Designing a nanobody against a bacterial cyclase

The target is a bacterial cyclase: MPVMMVKHKVADFKQWKEVFDSMNETRRGYGWTAHEVYQDAGDPNTVTIVNHMKDIQRAKEYGTSDVLRSGMAKAGVVSAPEILFLNDAEFKEY

The starting nanobody, numbered sequentially rather than by an antibody scheme: EVQLVESGGGLVQAGGSLRLSCVASGITLEGYNLAWYRQPPGNERDWVATIYEEKKRYADSVKGRFTVSRDNAKNTLYLQMNSLEPEDTATYYCWDLFENIWGQGTLVTVSS

Here is the predicted structure of the unmutated complex.
Amino acid sequence: MPVMMVKHKVADFKQWKEVFDSMNETRRGYGWTAHEVYQDAGDPNTVTIVNHMKDIQRAKEYGTSDVLRSGMAKAGVVSAPEILFLNDAEFKEY
Amino acid sequence: EVQLVESGGGLVQAGGSLRLSCVASGITLEGYNLAWYRQPPGNERDWVATIYEEKKRYADSVKGRFTVSRDNAKNTLYLQMNSLEPEDTATYYCWDLFENIWGQGTLVTVSS
């Protein structure tokens, strides 16, 4: 299952998360099925998001869209996002 | 070609004020997400302030002392810096999220 991983700094995590959550229906409309949100252990305003969807081509369309760009600006993203498109390779418990 | 050019830096005594300018060419600043960053000597660049539409956001270290603004007619971003402290000594950069473009920077030195 492909994922789009995004890492960027935000001005304020709580305010960012409110705007991020307000876009859940928009993400569903683009075909995203789930997300995970992580905060950097040393800086809670450095955020990594893992977005799940079936269609990597639609993921790339969203990743370059004005909808995402405007949403990041509204949410207070303050650094250039690092964006990766990834496939599963392994999950293993010990 | 998109360019951002900062100016207005200089030497100022603690408690003083400066206004920095960032003039854009090749883009229209209206509708863009614009930010000021600073790089203290020997340190990484730190975010200072952002303006998007009418929403202004500030790093905690500058809240109440710095004001970001934009003049769309002049295609210019401003940073008004008041109550300057020696810790504000840095090269100040403007940056745009949408194009991911940096200016060359303008040096601010705050002496005690």

All structures and binding effects described here are predicted by computation, not measured in a laboratory.

What does tyrosine do in place of the binder's Thr50, a CDR2 residue that only grazes target Val78? The replacement is predicted to be harmful, so the starting design remains the parent, the one on which new variants are built. The variant cannot be placed reliably on the target; perhaps the ring needs more room than this position offers.

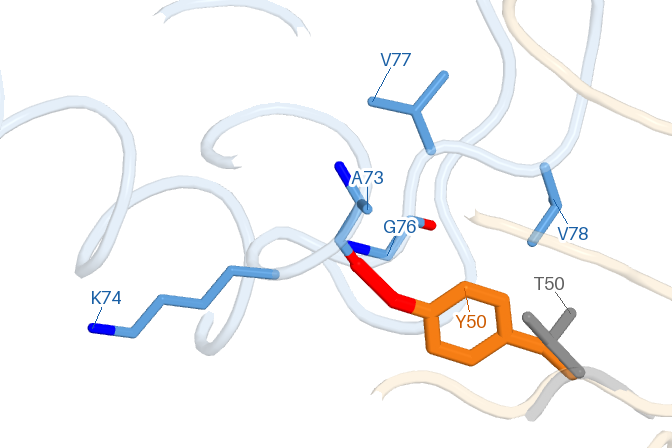
Tyrosine (orange) in place of the binder's Thr50 (gray), with target residues Ala73 to Val78 in blue. Only one of the repeated predictions is pictured each time, with dashes for its possible hydrogen bonds; the text counts only contacts that most of the models share.

Can the binder take aspartate in place of Asn33 and serine in place of Tyr52? Asn33, in CDR1, rests against target Ala73 and hydrogen-bonds to the backbone of Val77, while Tyr52, in CDR2, lies against target Ala73 and Lys74. The pair is predicted to impair binding severely. No dependable pose emerges, and either the new charge or the lost ring could be responsible.

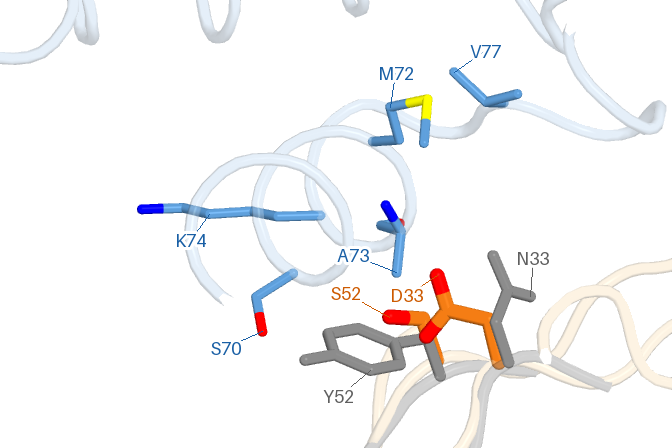
Aspartate and serine in place of Asn33 and Tyr52, overlaid on the parent's pose near target Ala73, Lys74 and Val77.

What about lysine in place of Asn33, with tyrosine in place of Arg57? The asparagine meets target Ala73 and Val77; the CDR2 arginine touches target Ala11 and Gly76 and hydrogen-bonds to the backbone of Lys74. This variant is expected to be a much weaker binder. Its placement is uncertain, so contacts cannot explain the loss.

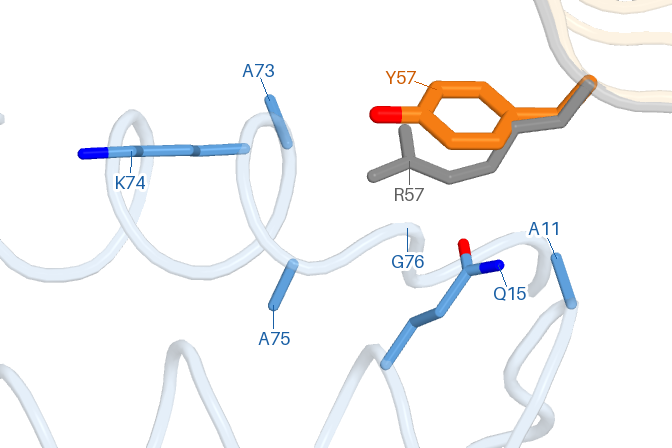
Tyrosine in place of Arg57, overlaid on the parent's pose near target Ala11, Gln15, Lys74 and Gly76.

How does the binder fare with phenylalanine in place of Asn33 and tryptophan in place of Tyr52, two residues that both contact target Ala73? The modelled interface deteriorates sharply, leaving no trustworthy pose. Two enlarged side chains may crowd the same stretch of target helix.

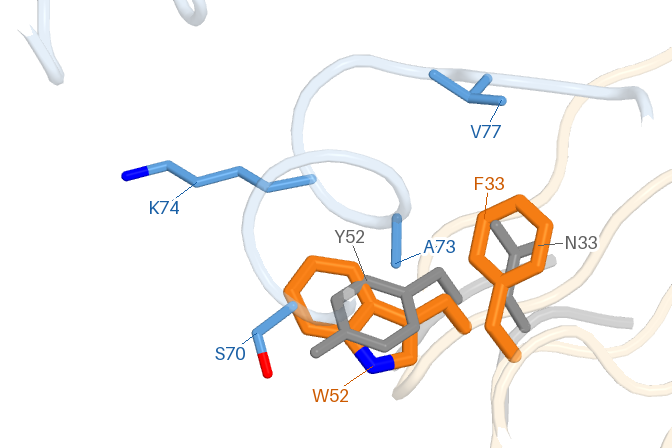
Phenylalanine and tryptophan in place of Asn33 and Tyr52, with target Ser70, Ala73, Lys74 and Val77.

And what if the only replacement is tryptophan in place of Tyr52, which lies on target Ala73 and Lys74? It is predicted to be very damaging on its own. The new contacts are unresolved, but the double ring plausibly fits poorly where tyrosine sits against the helix.

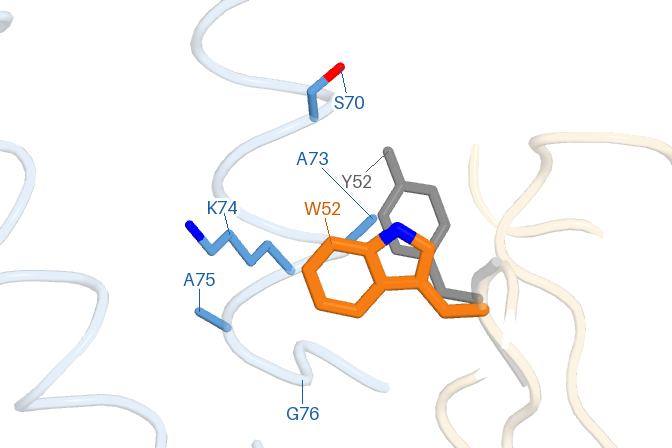
Tryptophan in place of Tyr52, overlaid on the parent's pose near target Ser70, Ala73 and Lys74.

What follows from isoleucine in place of Thr50, at the edge of target Val78, and phenylalanine in place of Tyr52, against target Ala73 and Lys74? Together they are predicted to impair binding, and the complex cannot be modelled with confidence. Each replacement removes a hydroxyl and isoleucine adds bulk, but these effects cannot be separated.

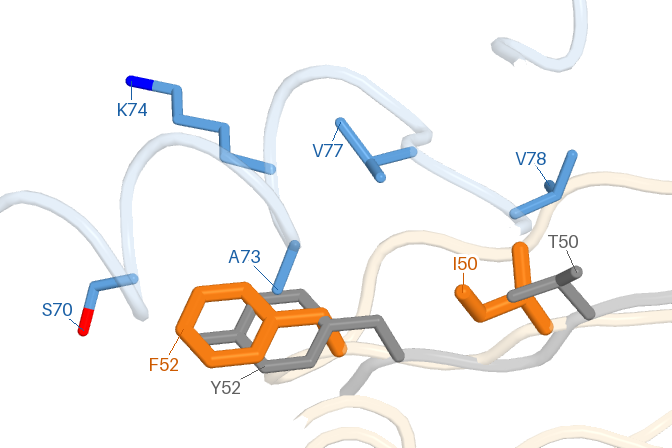
Isoleucine and phenylalanine in place of Thr50 and Tyr52, with target Ala73, Lys74 and Val78.

What happens with tryptophan in place of Arg57 and aspartate in place of Asn100? The arginine contacts target Ala11, Gly76 and the Lys74 backbone, whereas the CDR3 asparagine hardly reaches target Ala80. The modelled interface improves greatly, and both replacements pass into the new parent. Trp57 keeps the contacts with Ala11 and Gly76 and hydrogen-bonds to target Gln15, while the binder's Lys55 takes over the bond to the Lys74 backbone. Asp100 stays peripheral. A broad ring covering small target residues is a likely source of the gain, though neither replacement is tested alone.

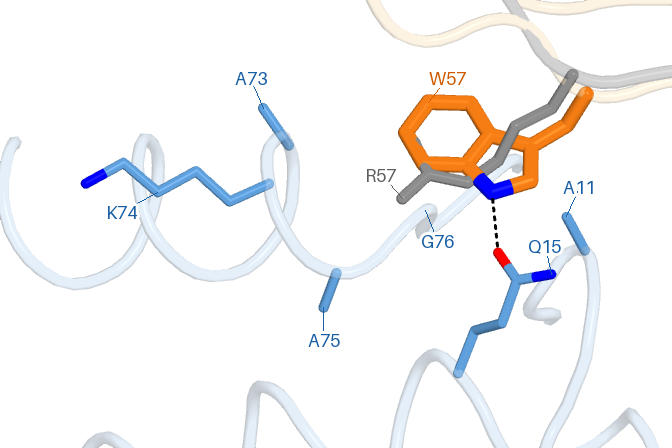
Tryptophan in place of Arg57, with target Ala11, Gln15, Lys74 and Gly76.

How does CDR3 respond to phenylalanine in place of Trp95 and glutamine in place of Leu97? The tryptophan spans target Val78, Ser79 and Ala80, and the leucine touches target Ala73. The combination is predicted to be very harmful. Phe95 no longer reaches Val78, and the binder's Phe98 loses Ala73. Gln97 settles against target Val77 and Ser79, hydrogen-bonding to the latter's backbone, and the binder's Asn33 regains a bond to the Val77 backbone. The added hydrogen bonds apparently do not repay the lost nonpolar contact.

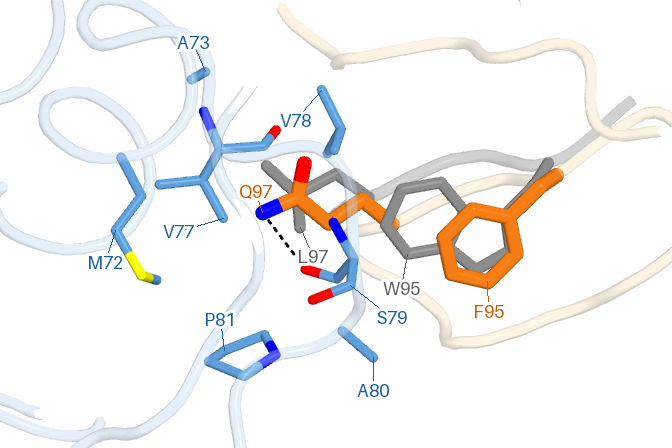
Phenylalanine and glutamine in place of Trp95 and Leu97, with target Ala73 and Val77 to Pro81.

What comes of isoleucine in place of Asn33, which rests on target Ala73, and asparagine in place of Asp100, which skims target Ala80? A far weaker binder is expected, with no reliable pose. Position 100 simply returns to its starting residue, so the branched isoleucine is a reasonable suspect, although the reversal may also matter.

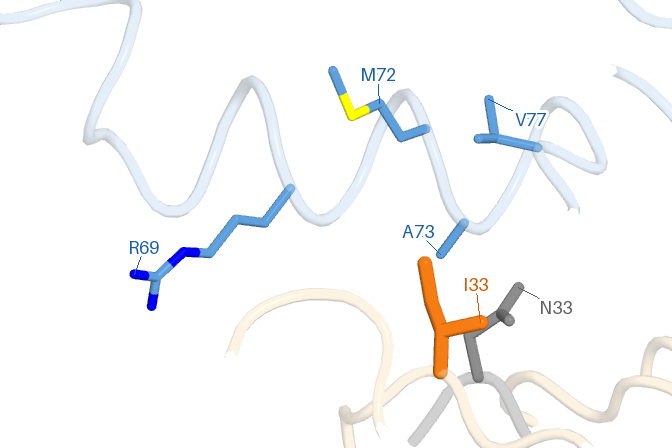
Isoleucine in place of Asn33, with target Arg69, Met72, Ala73 and Val77.

At those same contacts with target Ala73 and Ala80, what about tyrosine in place of Asn33 and alanine in place of Asp100? This pair is predicted to be highly damaging, and its geometry is uncertain. Every variant with a bulkier residue at binder position 33 has fared badly, which suggests limited space, though each carries a second replacement.

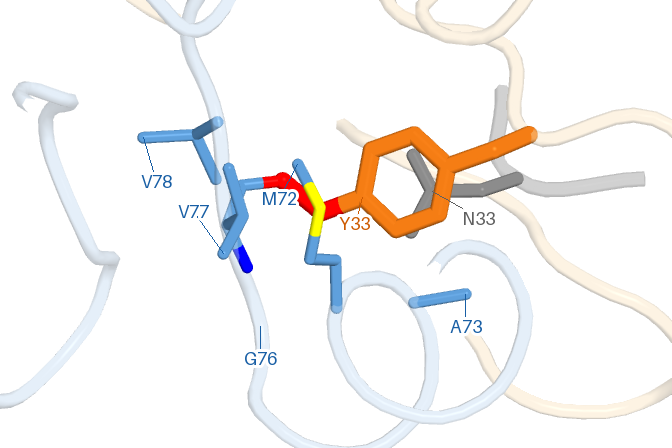
Tyrosine in place of Asn33, with target Met72, Ala73, Gly76 and Val77.

What is the effect of arginine in place of Tyr52 and valine in place of Leu97? Both parent residues touch target Ala73, and the tyrosine also meets Lys74. Predicted binding is greatly impaired. Without a credible pose the reasons are conjecture: arginine may bring positive charge near the target's lysine, and valine may be too short to fill the leucine's space.

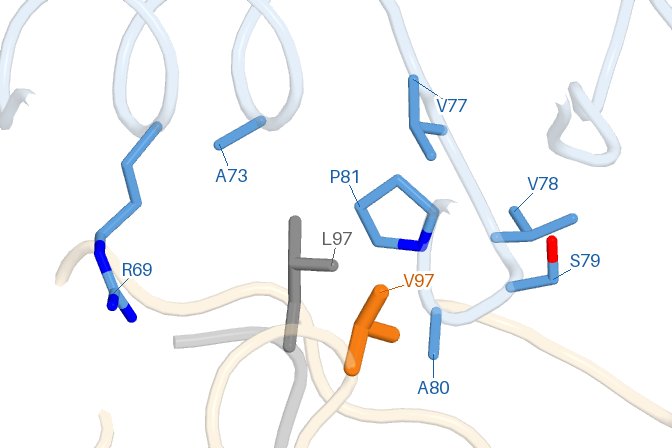
Valine in place of Leu97, with target Ala73, Val77, Ser79 and Pro81.

How does the binder do with isoleucine in place of Leu97 and leucine in place of Phe98? In the parent, both positions contact target Ala73, and Phe98 also lies against target Arg69. The modelled interface deteriorates markedly. Ile97 moves to target Val78 and Ser79, Leu98 meets target Arg69, Met72 and Pro81, and the binder's Trp95 loses Val78. A new salt bridge from the binder's Glu99 to Arg69 seems unable to offset this rearrangement, in which both replaced positions leave Ala73.

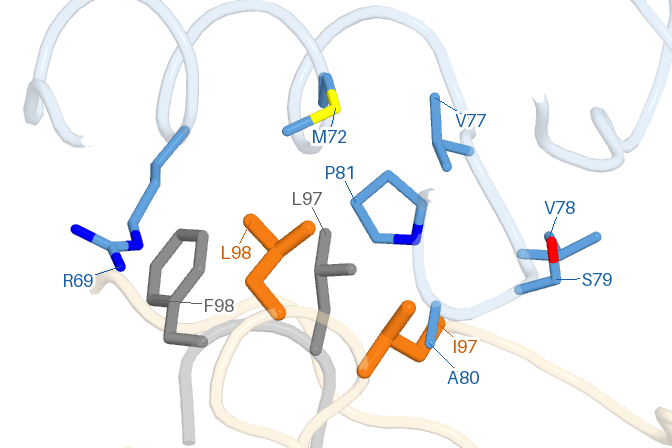
Isoleucine and leucine in place of Leu97 and Phe98, with target Arg69, Met72, Val78, Ser79 and Pro81.

What does valine do in place of Thr50, which just brushes target Val78? It is predicted to be tolerated, with essentially no change in binding, and the parent keeps its threonine. Val50 sits more fully against Val78, and the binder's Asp46 gains a salt bridge with target Lys9. Valine's similar size probably explains the fit, but the contacts do not explain why no benefit follows.

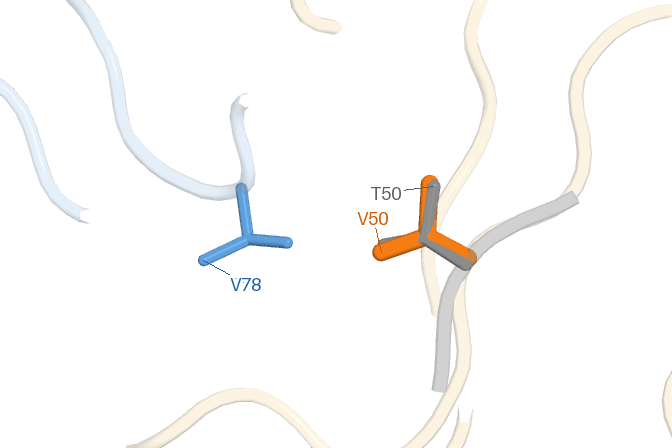
Valine in place of Thr50, with target Val78.

What about phenylalanine in place of Leu97, whose partner is target Ala73? The replacement is predicted to be advantageous and joins the parent. Phe97 retains Ala73 and also reaches target Met72 and Pro81. The larger ring probably helps by bridging nonpolar side chains of the target's helix and the loop after it.

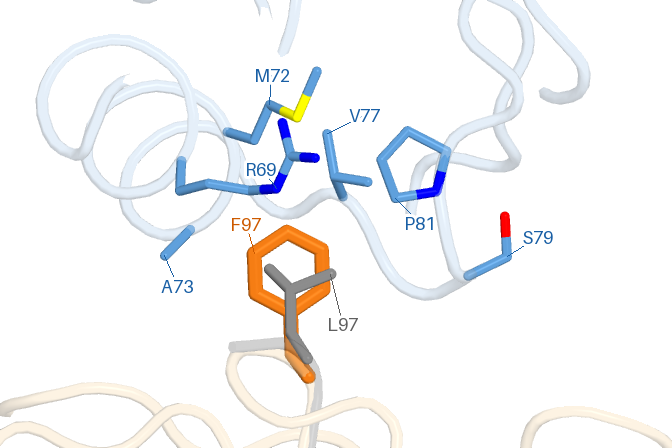
Phenylalanine in place of Leu97, with target Met72, Ala73 and Pro81.

What results from leucine in place of Phe97 together with valine in place of Phe98? The first ring covers target Met72, Ala73 and Pro81, and the second target Arg69 and Ala73. The variant is expected to bind much more weakly. Leu97 touches target Met72, Ala73 and Val77 but misses Pro81, Val98 scarcely reaches Arg69, and the binder's Lys55 loses its bond to the target's Lys74 backbone. The loss exceeds the earlier gain from Phe97, suggesting that shrinking position 98 has its own cost.

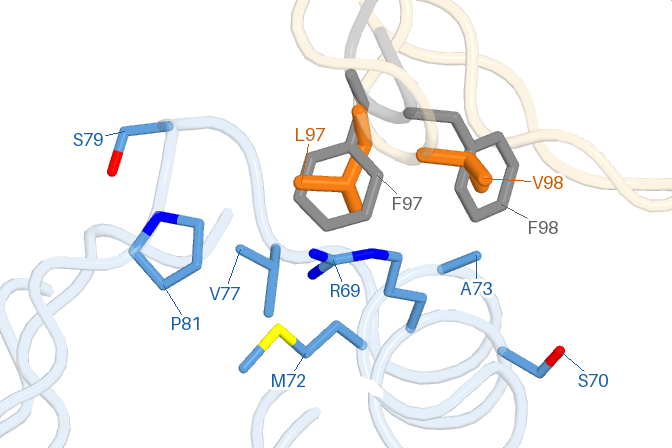
Leucine and valine in place of Phe97 and Phe98, with target Arg69, Met72, Ala73, Val77 and Pro81.

What happens with serine in place of Asn33, which rests on target Ala73, and arginine in place of Lys55, which hydrogen-bonds to the target's Lys74 backbone? The pair is predicted to improve binding, and both replacements are kept. Ser33 only grazes Ala73. Arg55 preserves the backbone bond and also lies against Lys74, despite bringing like charges close. The binder's Trp57 gains contact with Lys74, and its Phe98 with target Ser70. The small serine may let the helix settle closer, or arginine may add useful packing; the credit cannot be divided.

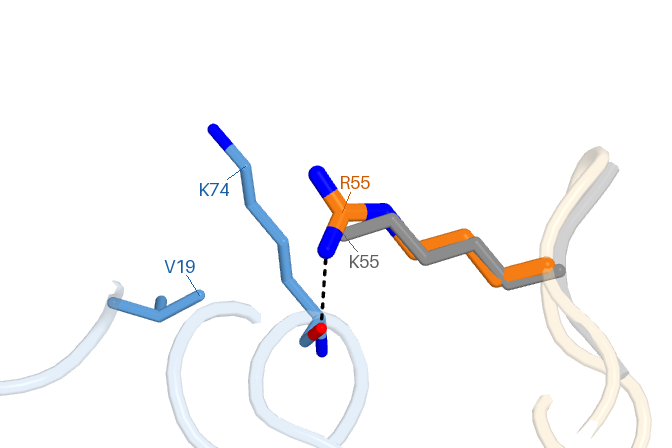
Arginine in place of Lys55, with target Val19 and Lys74.

The best design overall carries Ser33, Arg55, Trp57, Phe97 and Asp100. Its interface is modelled with confidence, and it is expected to be a much stronger binder than the starting nanobody.

Its sequence is: EVQLVESGGGLVQAGGSLRLSCVASGITLEGYSLAWYRQPPGNERDWVATIYEERKWYADSVKGRFTVSRDNAKNTLYLQMNSLEPEDTATYYCWDFFEDIWGQGTLVTVSS

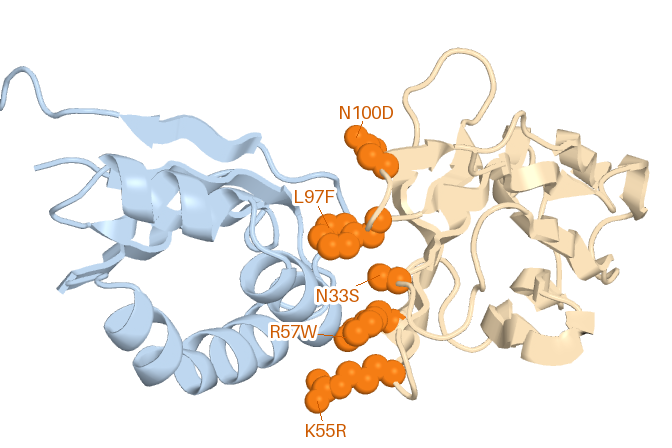
The final complex, with the target in pale blue, the binder in pale orange and the side chains that differ from the start as orange spheres.

Against this target, the predictions favor aromatic side chains spread over the helix and loop from Arg69 to Pro81. In the binder's CDR3, that means Trp95 along target Val78 to Ala80, Phe97 between target Met72, Ala73 and Pro81, and Phe98 against target Arg69, Ser70 and Ala73. In CDR2, it means Tyr52 on target Ala73 and Lys74, Trp57 over target Ala11 and Gly76 with a bond to Gln15, and a long hydrogen-bond donor such as Arg55 reaching the target's Lys74 backbone. The binder's framework, never varied here, adds Trp47 against target Ala11 and Val78, and a hydrogen bond from Tyr37 to that valine's backbone.

The predictions also favor modest side chains at two binder positions: threonine or valine at 50 and, judging only from paired replacements, serine or asparagine at 33. They argue against bulk at either position, tryptophan at 52, and combinations that shrink the CDR3 aromatics, even when a new hydrogen bond or salt bridge appears in exchange.